# A helical minibinder against the bacterial ribonuclease VapC

The starting design was a 63-residue minibinder that laid its second helix against VapC. All structures and outcomes here were computed, and none was measured.

Target sequence: MISLDTTFLIDLQREMAGTGVGPASRWLTENEEDCGVCAICLGELAEGLPQPDHPVLDYLLQRFVLLPVDRSVALSYGKLVRLLRSRGKLIGTNDLWIAATALAHGIPLLTRNLEELRQVPGLRVMTY

Starting binder: SEIEEAEREMEEEKRRLEEEYKAAGESEEAEKEFRQFMFILDDLGEFKLRKLRRREEERRRRQ

Folding the sequences together gives this model.
């Protein structure tokens, strides 16, 4: 399984409204792995949509596995925040939740934010 | 077959969406909405077909 981050979801949504062809849609077509979307990524995408019942949200929930914030994710997040703060690394709170979700599931994260997320110890990072 | 049936249903839904787009008047907003729904129909349809083909292959391997 591969976790999809907000940058991927935004690109995919834009490509769907455009020509239907681009880096995100091409990656999705060529990929055979099951994909998940963490709850924070869904919320970040929904924040930018013109209405709360936008059809892209139903599509994502039919197409991908929703990855909830459970106890394992929460504890992974706390450990990660403490570690990165002690090293003076500044990564956004939502990106840390997204990374913690991928770590707790033991899966790679697909993102455009490669340089920042490679700073997360033990996280496998892919790009498109 | 189940696969052929799903393929026919996908093509029928795409055709129906095209007819609805033409009836709605071809504004810029309608065109963006049409492209978005067409992408969704196509991707979900192919996702369903991939699952059906995997299930068929698994059945053949068990025999």

Binder Q36, F37, F39 and I40 covered a largely nonpolar patch of target L12, M16, S25, P55 and Y59. Further along, binder D43, L44 and F47 gathered around target R63, with binder R50 bringing a like charge nearby.

Each variant was made from the best design so far, the incumbent, and compared with it. Swapped residues always belonged to the binder.

## R35T and D43Y

R35 hydrogen-bonded to the target's G18 backbone, while D43 hydrogen-bonded to target Y59 and formed a salt bridge with R63. The swaps left the design a far weaker predicted binder. No reliable pose emerged, perhaps because tyrosine could not replace the charge pairing.

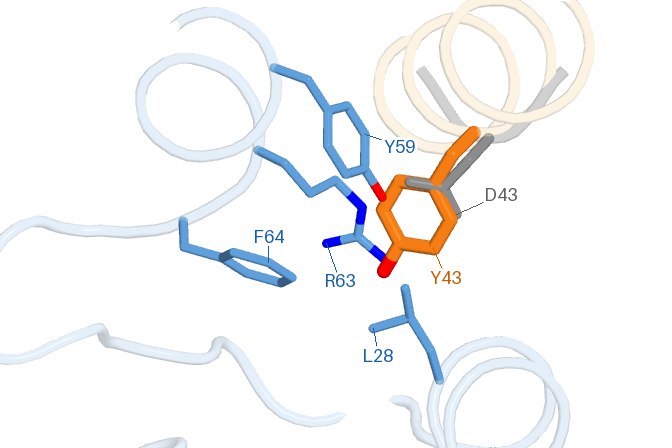
D43Y laid onto the earlier pose, with the old side chain gray, the new one orange, and target L28, Y59, R63 and F64 blue. These views use one predicted model apiece and draw its polar contacts as dashes; the text goes by what most predictions agree on, which may be fewer bonds.

## R35Q, Q36M, F39N and I40V

On the target, R35 bonded to G18, Q36 touched M16, F39 covered L12, M16 and S25, and I40 met Y59. Against the incumbent, this variant produced looser predicted binding. M36 added contacts and N39 found backbone hydrogen bonds, but Q35 lost its bond and N39 left target L12 and S25. Lost nonpolar burial may have outweighed the gains.

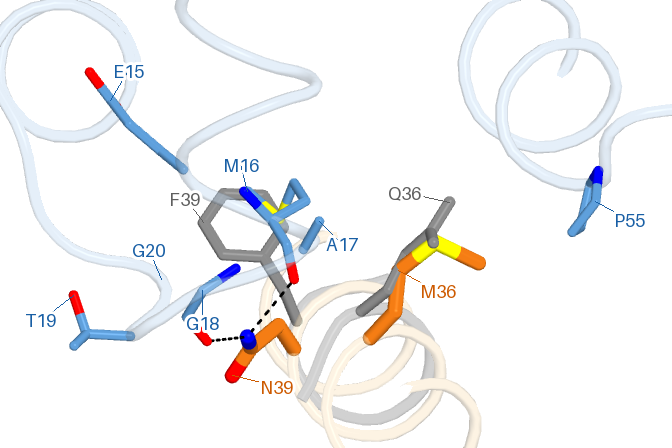
F39N and Q36M beside target M16, A17, G18, G20 and P55.

## F37H and I40M

F37 rested on target P55, and I40 on Y59. After these swaps, predicted affinity was higher, and the variant became the incumbent. H37 kept its contact, while M40 reached target M16, P55, V56 and Y59. Long, flexible methionine probably filled this patch better, although neither swap was tested alone.

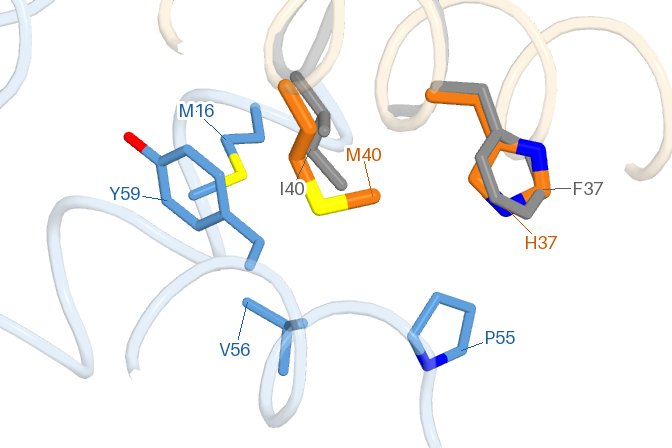
I40M and F37H with target M16, P55, V56 and Y59.

## Y21A and L41A

Neither Y21, on the first helix, nor L41, on the second, touched the target steadily. The swaps left an about equally good predicted binder and were not kept. Both alanines also lacked steady contacts, though binder Q36 gained target A17.

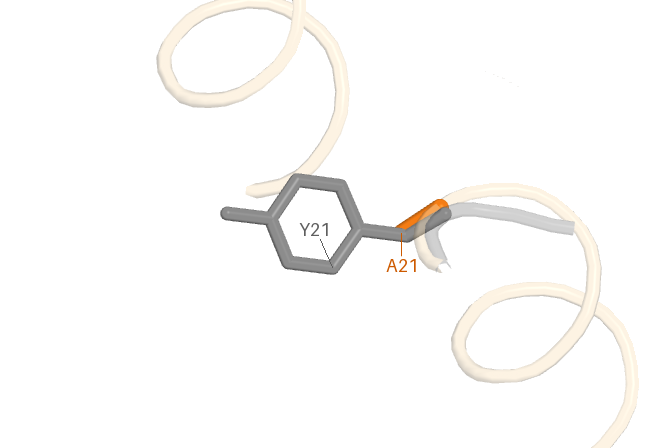
Y21A, with no target residue close enough to draw.

## H37K, M40I, L44E and F47Y

H37 touched target P55, M40 filled the nonpolar patch, L44 lay against target Y59, Q62 and R63, and F47 against R63. The variant produced far looser predicted binding than the incumbent. It could not be placed confidently. Losing methionine's reach and putting a charge where leucine had packed were plausible causes.

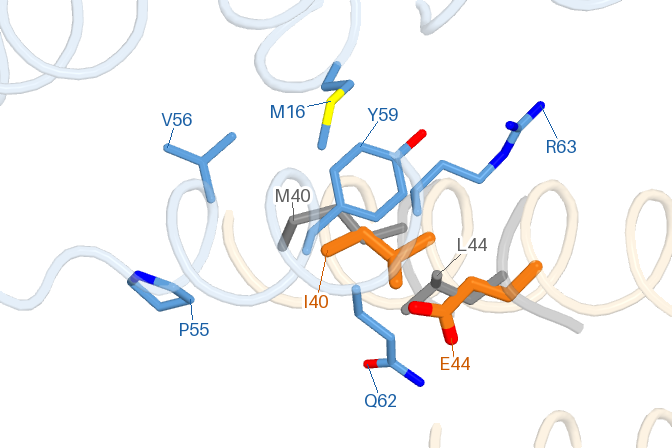
M40I and L44E with target M16, P55, Y59, Q62 and R63.

## R35I, F39L, L44G and R50K

R35 bonded to the backbone of target A17 and G18, F39 and L44 packed around target M16 and Y59 respectively, and R50 sat near target R63. After the swaps, computed affinity was far lower. The pose was uncertain. Smaller side chains may have cost packing, and glycine tends to loosen helices.

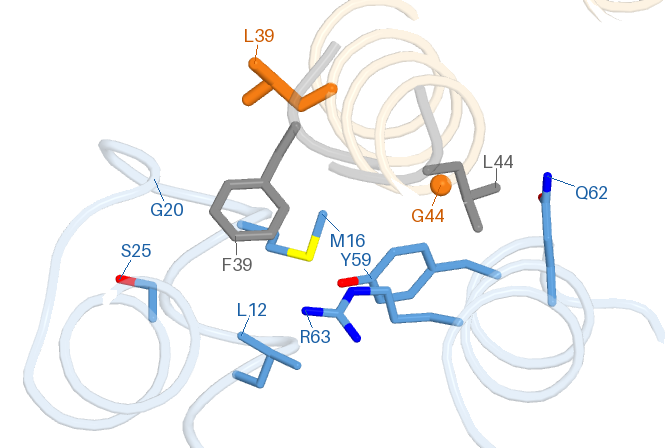
F39L and L44G with target L12, M16, S25, Y59 and R63.

## L44P and F47L

L44 contacted target Y59, Q62 and R63, and F47 shared R63. The swaps left a much weaker binder in the prediction. P44 retained only Y59, and L47 hardly reached R63. Proline probably also strained the helix.

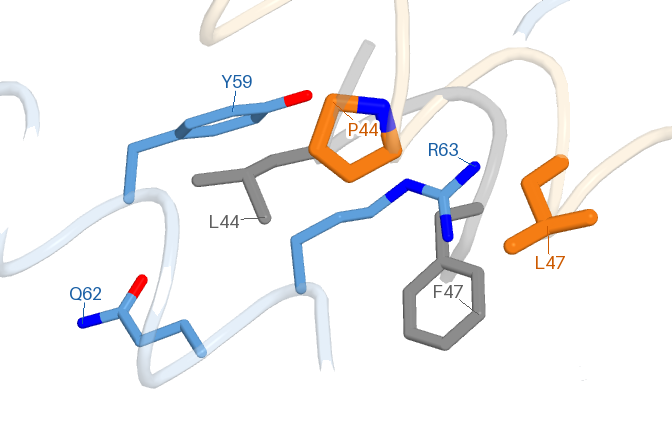
L44P and F47L beside target Y59, Q62 and R63.

## D43S and R54T

D43 held target Y59 and R63, while R54 grazed target E32. Compared with the incumbent, the pair produced far looser modelled binding. The binder moved, with S43 against target P50 and T54 without a steady partner, suggesting that the aspartate had helped fix the pose.

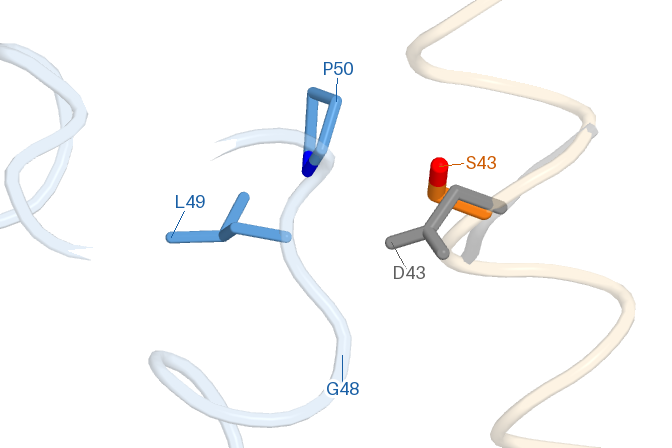
D43S near target G48, L49 and P50, with the old binder laid onto the new pose.

## L44F and F47L

Both old residues leaned on target R63, and L44 also on Y59 and Q62. After this exchange, expected affinity was far lower. The new side chains kept those partners, but binder M40 lost target P55 and binder D43 stopped packing against Y59, while polar contacts appeared at target N31 and E32. The bulkier ring may have nudged the helix, though the contacts did not clearly explain so large a drop.

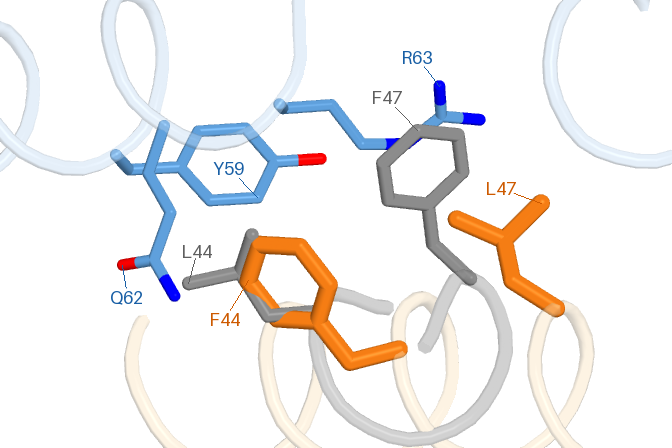
L44F and F47L with target Y59, Q62 and R63.

## E31L and L41A

Both positions lay on the second helix without steady target contacts. The swaps left a stronger predicted binder and were carried forward. Neither new residue engaged the target, and binder R35 lost its backbone hydrogen bonds, so the contacts did not explain the gain.

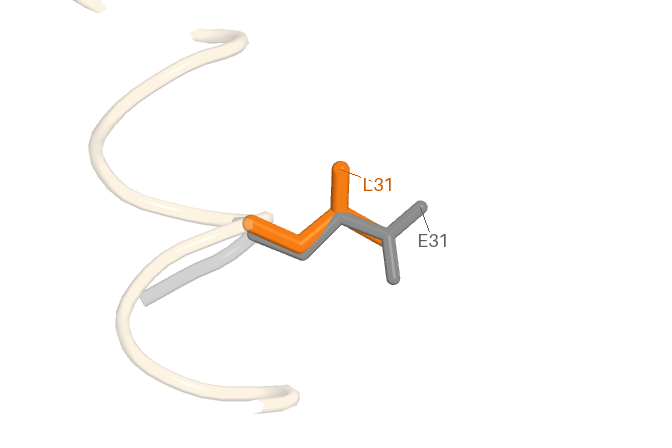
E31L, with no target residue within drawing range.

## M40F, D43N, L44A and F47M

M40 touched target M16, P55 and Y59, and the other three surrounded target R63. Relative to the new incumbent, the variant produced far looser predicted binding. No dependable pose was found. Removing the charge while reshaping the nearby packing probably disrupted the fit.

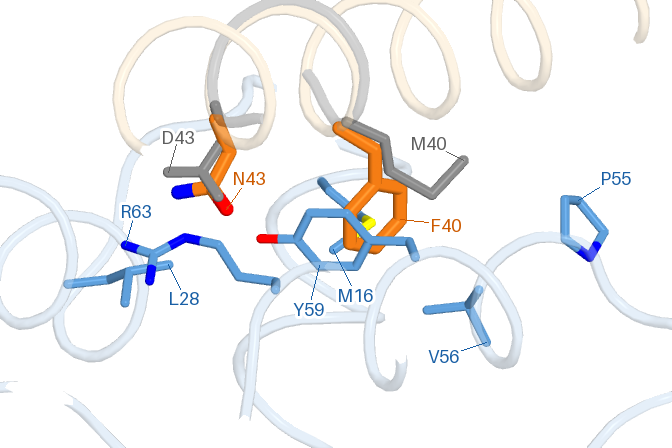
M40F and D43N laid onto the earlier pose, near target M16, P55, Y59 and R63.

## L44Y and F47R

L44 packed against target Y59, Q62 and R63, and F47 against R63. After the swaps, modelled affinity was much lower. Y44 made no lasting contact, and R47 set a positive charge against R63, suggesting both poor fit and repulsion.

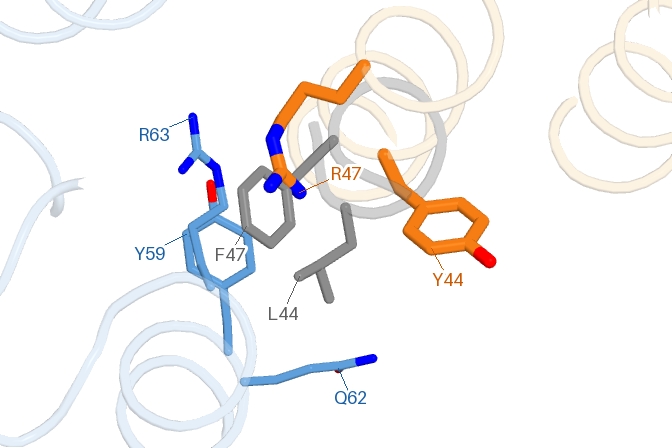
L44Y and F47R beside target Y59, Q62 and R63.

## R35L and D43G

R35 by now only brushed target M16 and G18, whereas D43 still held Y59 and R63. The swaps left a far weaker predicted binder. Its placement was unresolved, plausibly because glycine removed both the salt bridge and the hydrogen bond.

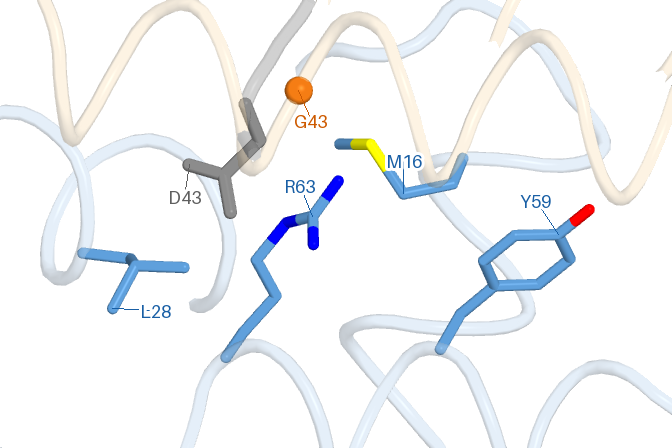
D43G with target M16, L28, Y59 and R63.

## D43E and F47L

D43 paired with target Y59 and R63, and F47 lay on R63. This variant produced predicted binding roughly equivalent to the incumbent's and was not adopted. It sat differently, with E43 on target G48 and L47 on target I10 and E44, so the tie did not show that glutamate could do the aspartate's job.

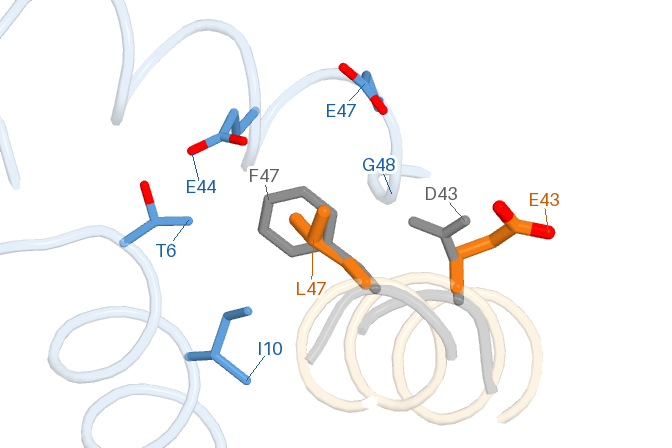
D43E and F47L near target I10, E44 and G48, with the old binder laid onto the new pose.

## K32R, F39M, K48Q and R54H

On the target, K32 touched A17, F39 covered L12, M16, G20 and S25, and R54 skimmed E32 and D34. K48 had no steady partner. After the swaps, computed affinity was far lower. Of the new residues only M39 held contacts, with target M16, T19 and G20. Losing the ring's reach to L12 and S25 was a likely cost.

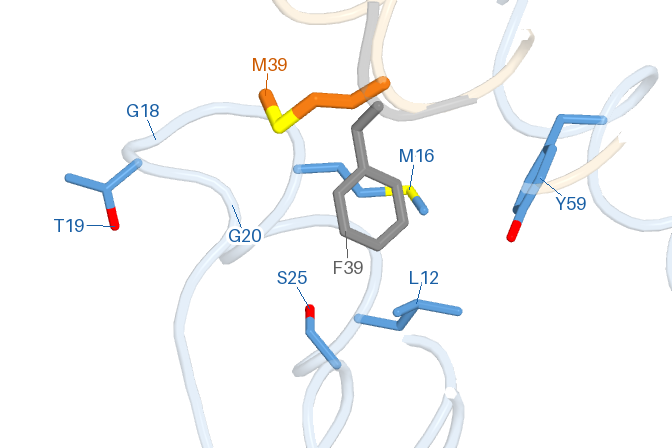
F39M with target L12, M16, T19, G20 and S25.

## K32R, M40H, D43L and R54K

K32 and R54 lay at the interface edges, M40 on the nonpolar patch, and D43 against target Y59 and R63. The swaps left a much weaker predicted binder. No trustworthy pose resulted, possibly because a polar ring faced the nonpolar patch and leucine could not pair with arginine.

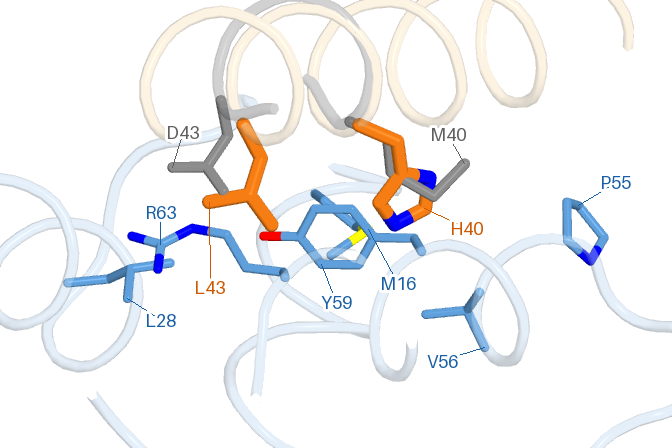
M40H and D43L laid onto the earlier pose, near target M16, P55, Y59 and R63.

## R35L and M40L

R35 grazed target M16 and G18, and M40 spanned target M16, P55 and Y59. Against the incumbent, the pair produced far looser expected binding. The pose could not be established. Branched leucine may have fitted less well than methionine, but the loss of R35 could also have mattered.

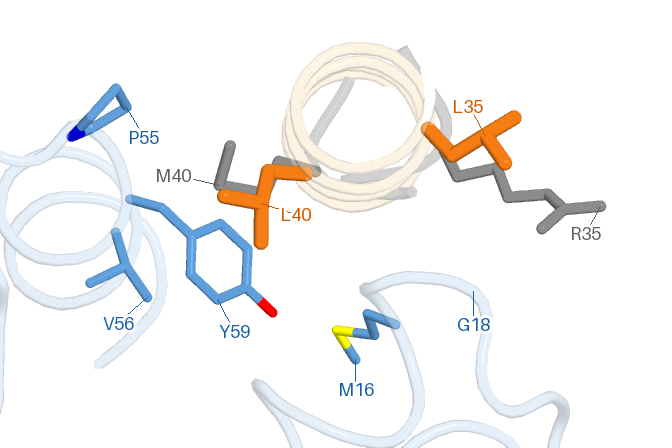
M40L and R35L with target M16, G18, P55 and Y59.

## L17I, K32E, Q36M and R55A

K32 touched target A17, and Q36 packed against target M16 and shared a backbone hydrogen bond with it. L17 and R55 had no steady contacts. After the swaps, predicted affinity was higher, and all four were kept. M36 preserved the M16 contacts and added target H54, E32 barely reached A17, and binder R35 regained its bond to target G18. Broader packing may have helped, but no swap was isolated.

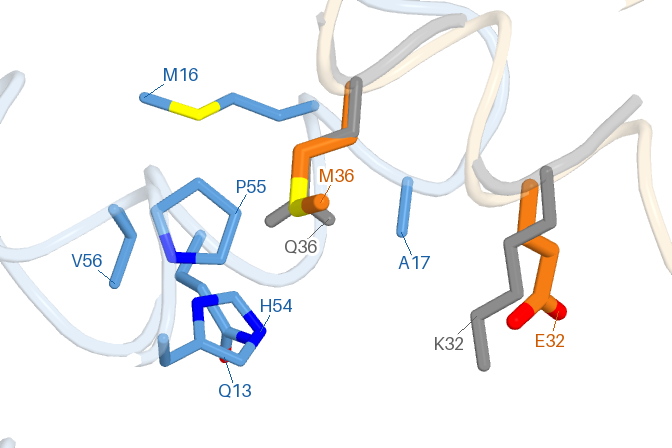
Q36M and K32E with target M16, A17, H54 and P55.

## D42N and E58A

Neither of these second-helix acids had a steady target partner. Swapping them left an about equally good predicted binder, and the incumbent stayed. The replacements likewise made no lasting contact, which probably explained the tie.

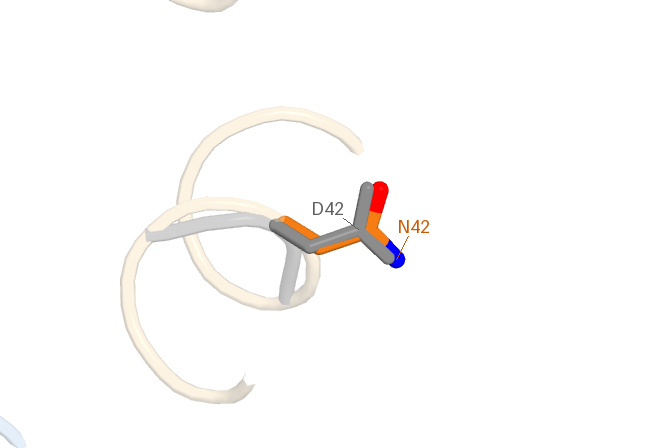
D42N, with no target residue near enough to show.

## The final design

The best design carried L17I, E31L, K32E, Q36M, F37H, I40M, L41A and R55A. It was predicted to bind far better than the start, with a confidently modelled interface.

Final binder: SEIEEAEREMEEEKRRIEEEYKAAGESEEALEEFRMHMFMADDLGEFKLRKLRRAEEERRRRQ

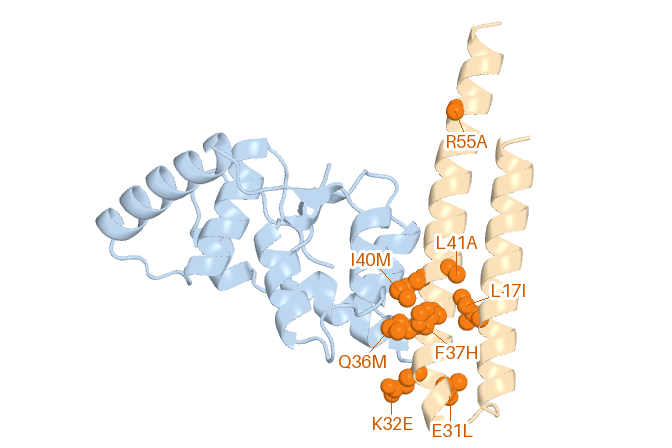
The final complex, with the target pale blue, the binder pale orange and side chains that differ from the start as orange spheres.

## What the predictions favored

The predictions favored a helix with nonpolar side chains over target L12, M16, P55 and Y59. On the binder, that meant aromatic F39 and flexible M40, supported by M36 and H37. Beside them, they favored a short acid, D43, pairing with target Y59 and R63, and L44 and F47 packing against that arginine. At the edges, binder R35 bonded to the target's G18 backbone, and binder R54 formed a salt bridge with target E32.

The changes to avoid were removing the acid at 43, replacing F39 or L44, putting branched or ring side chains at 40, and adding positive charge at 47. Because swaps always came in groups, these preferences remained inferences about individual positions.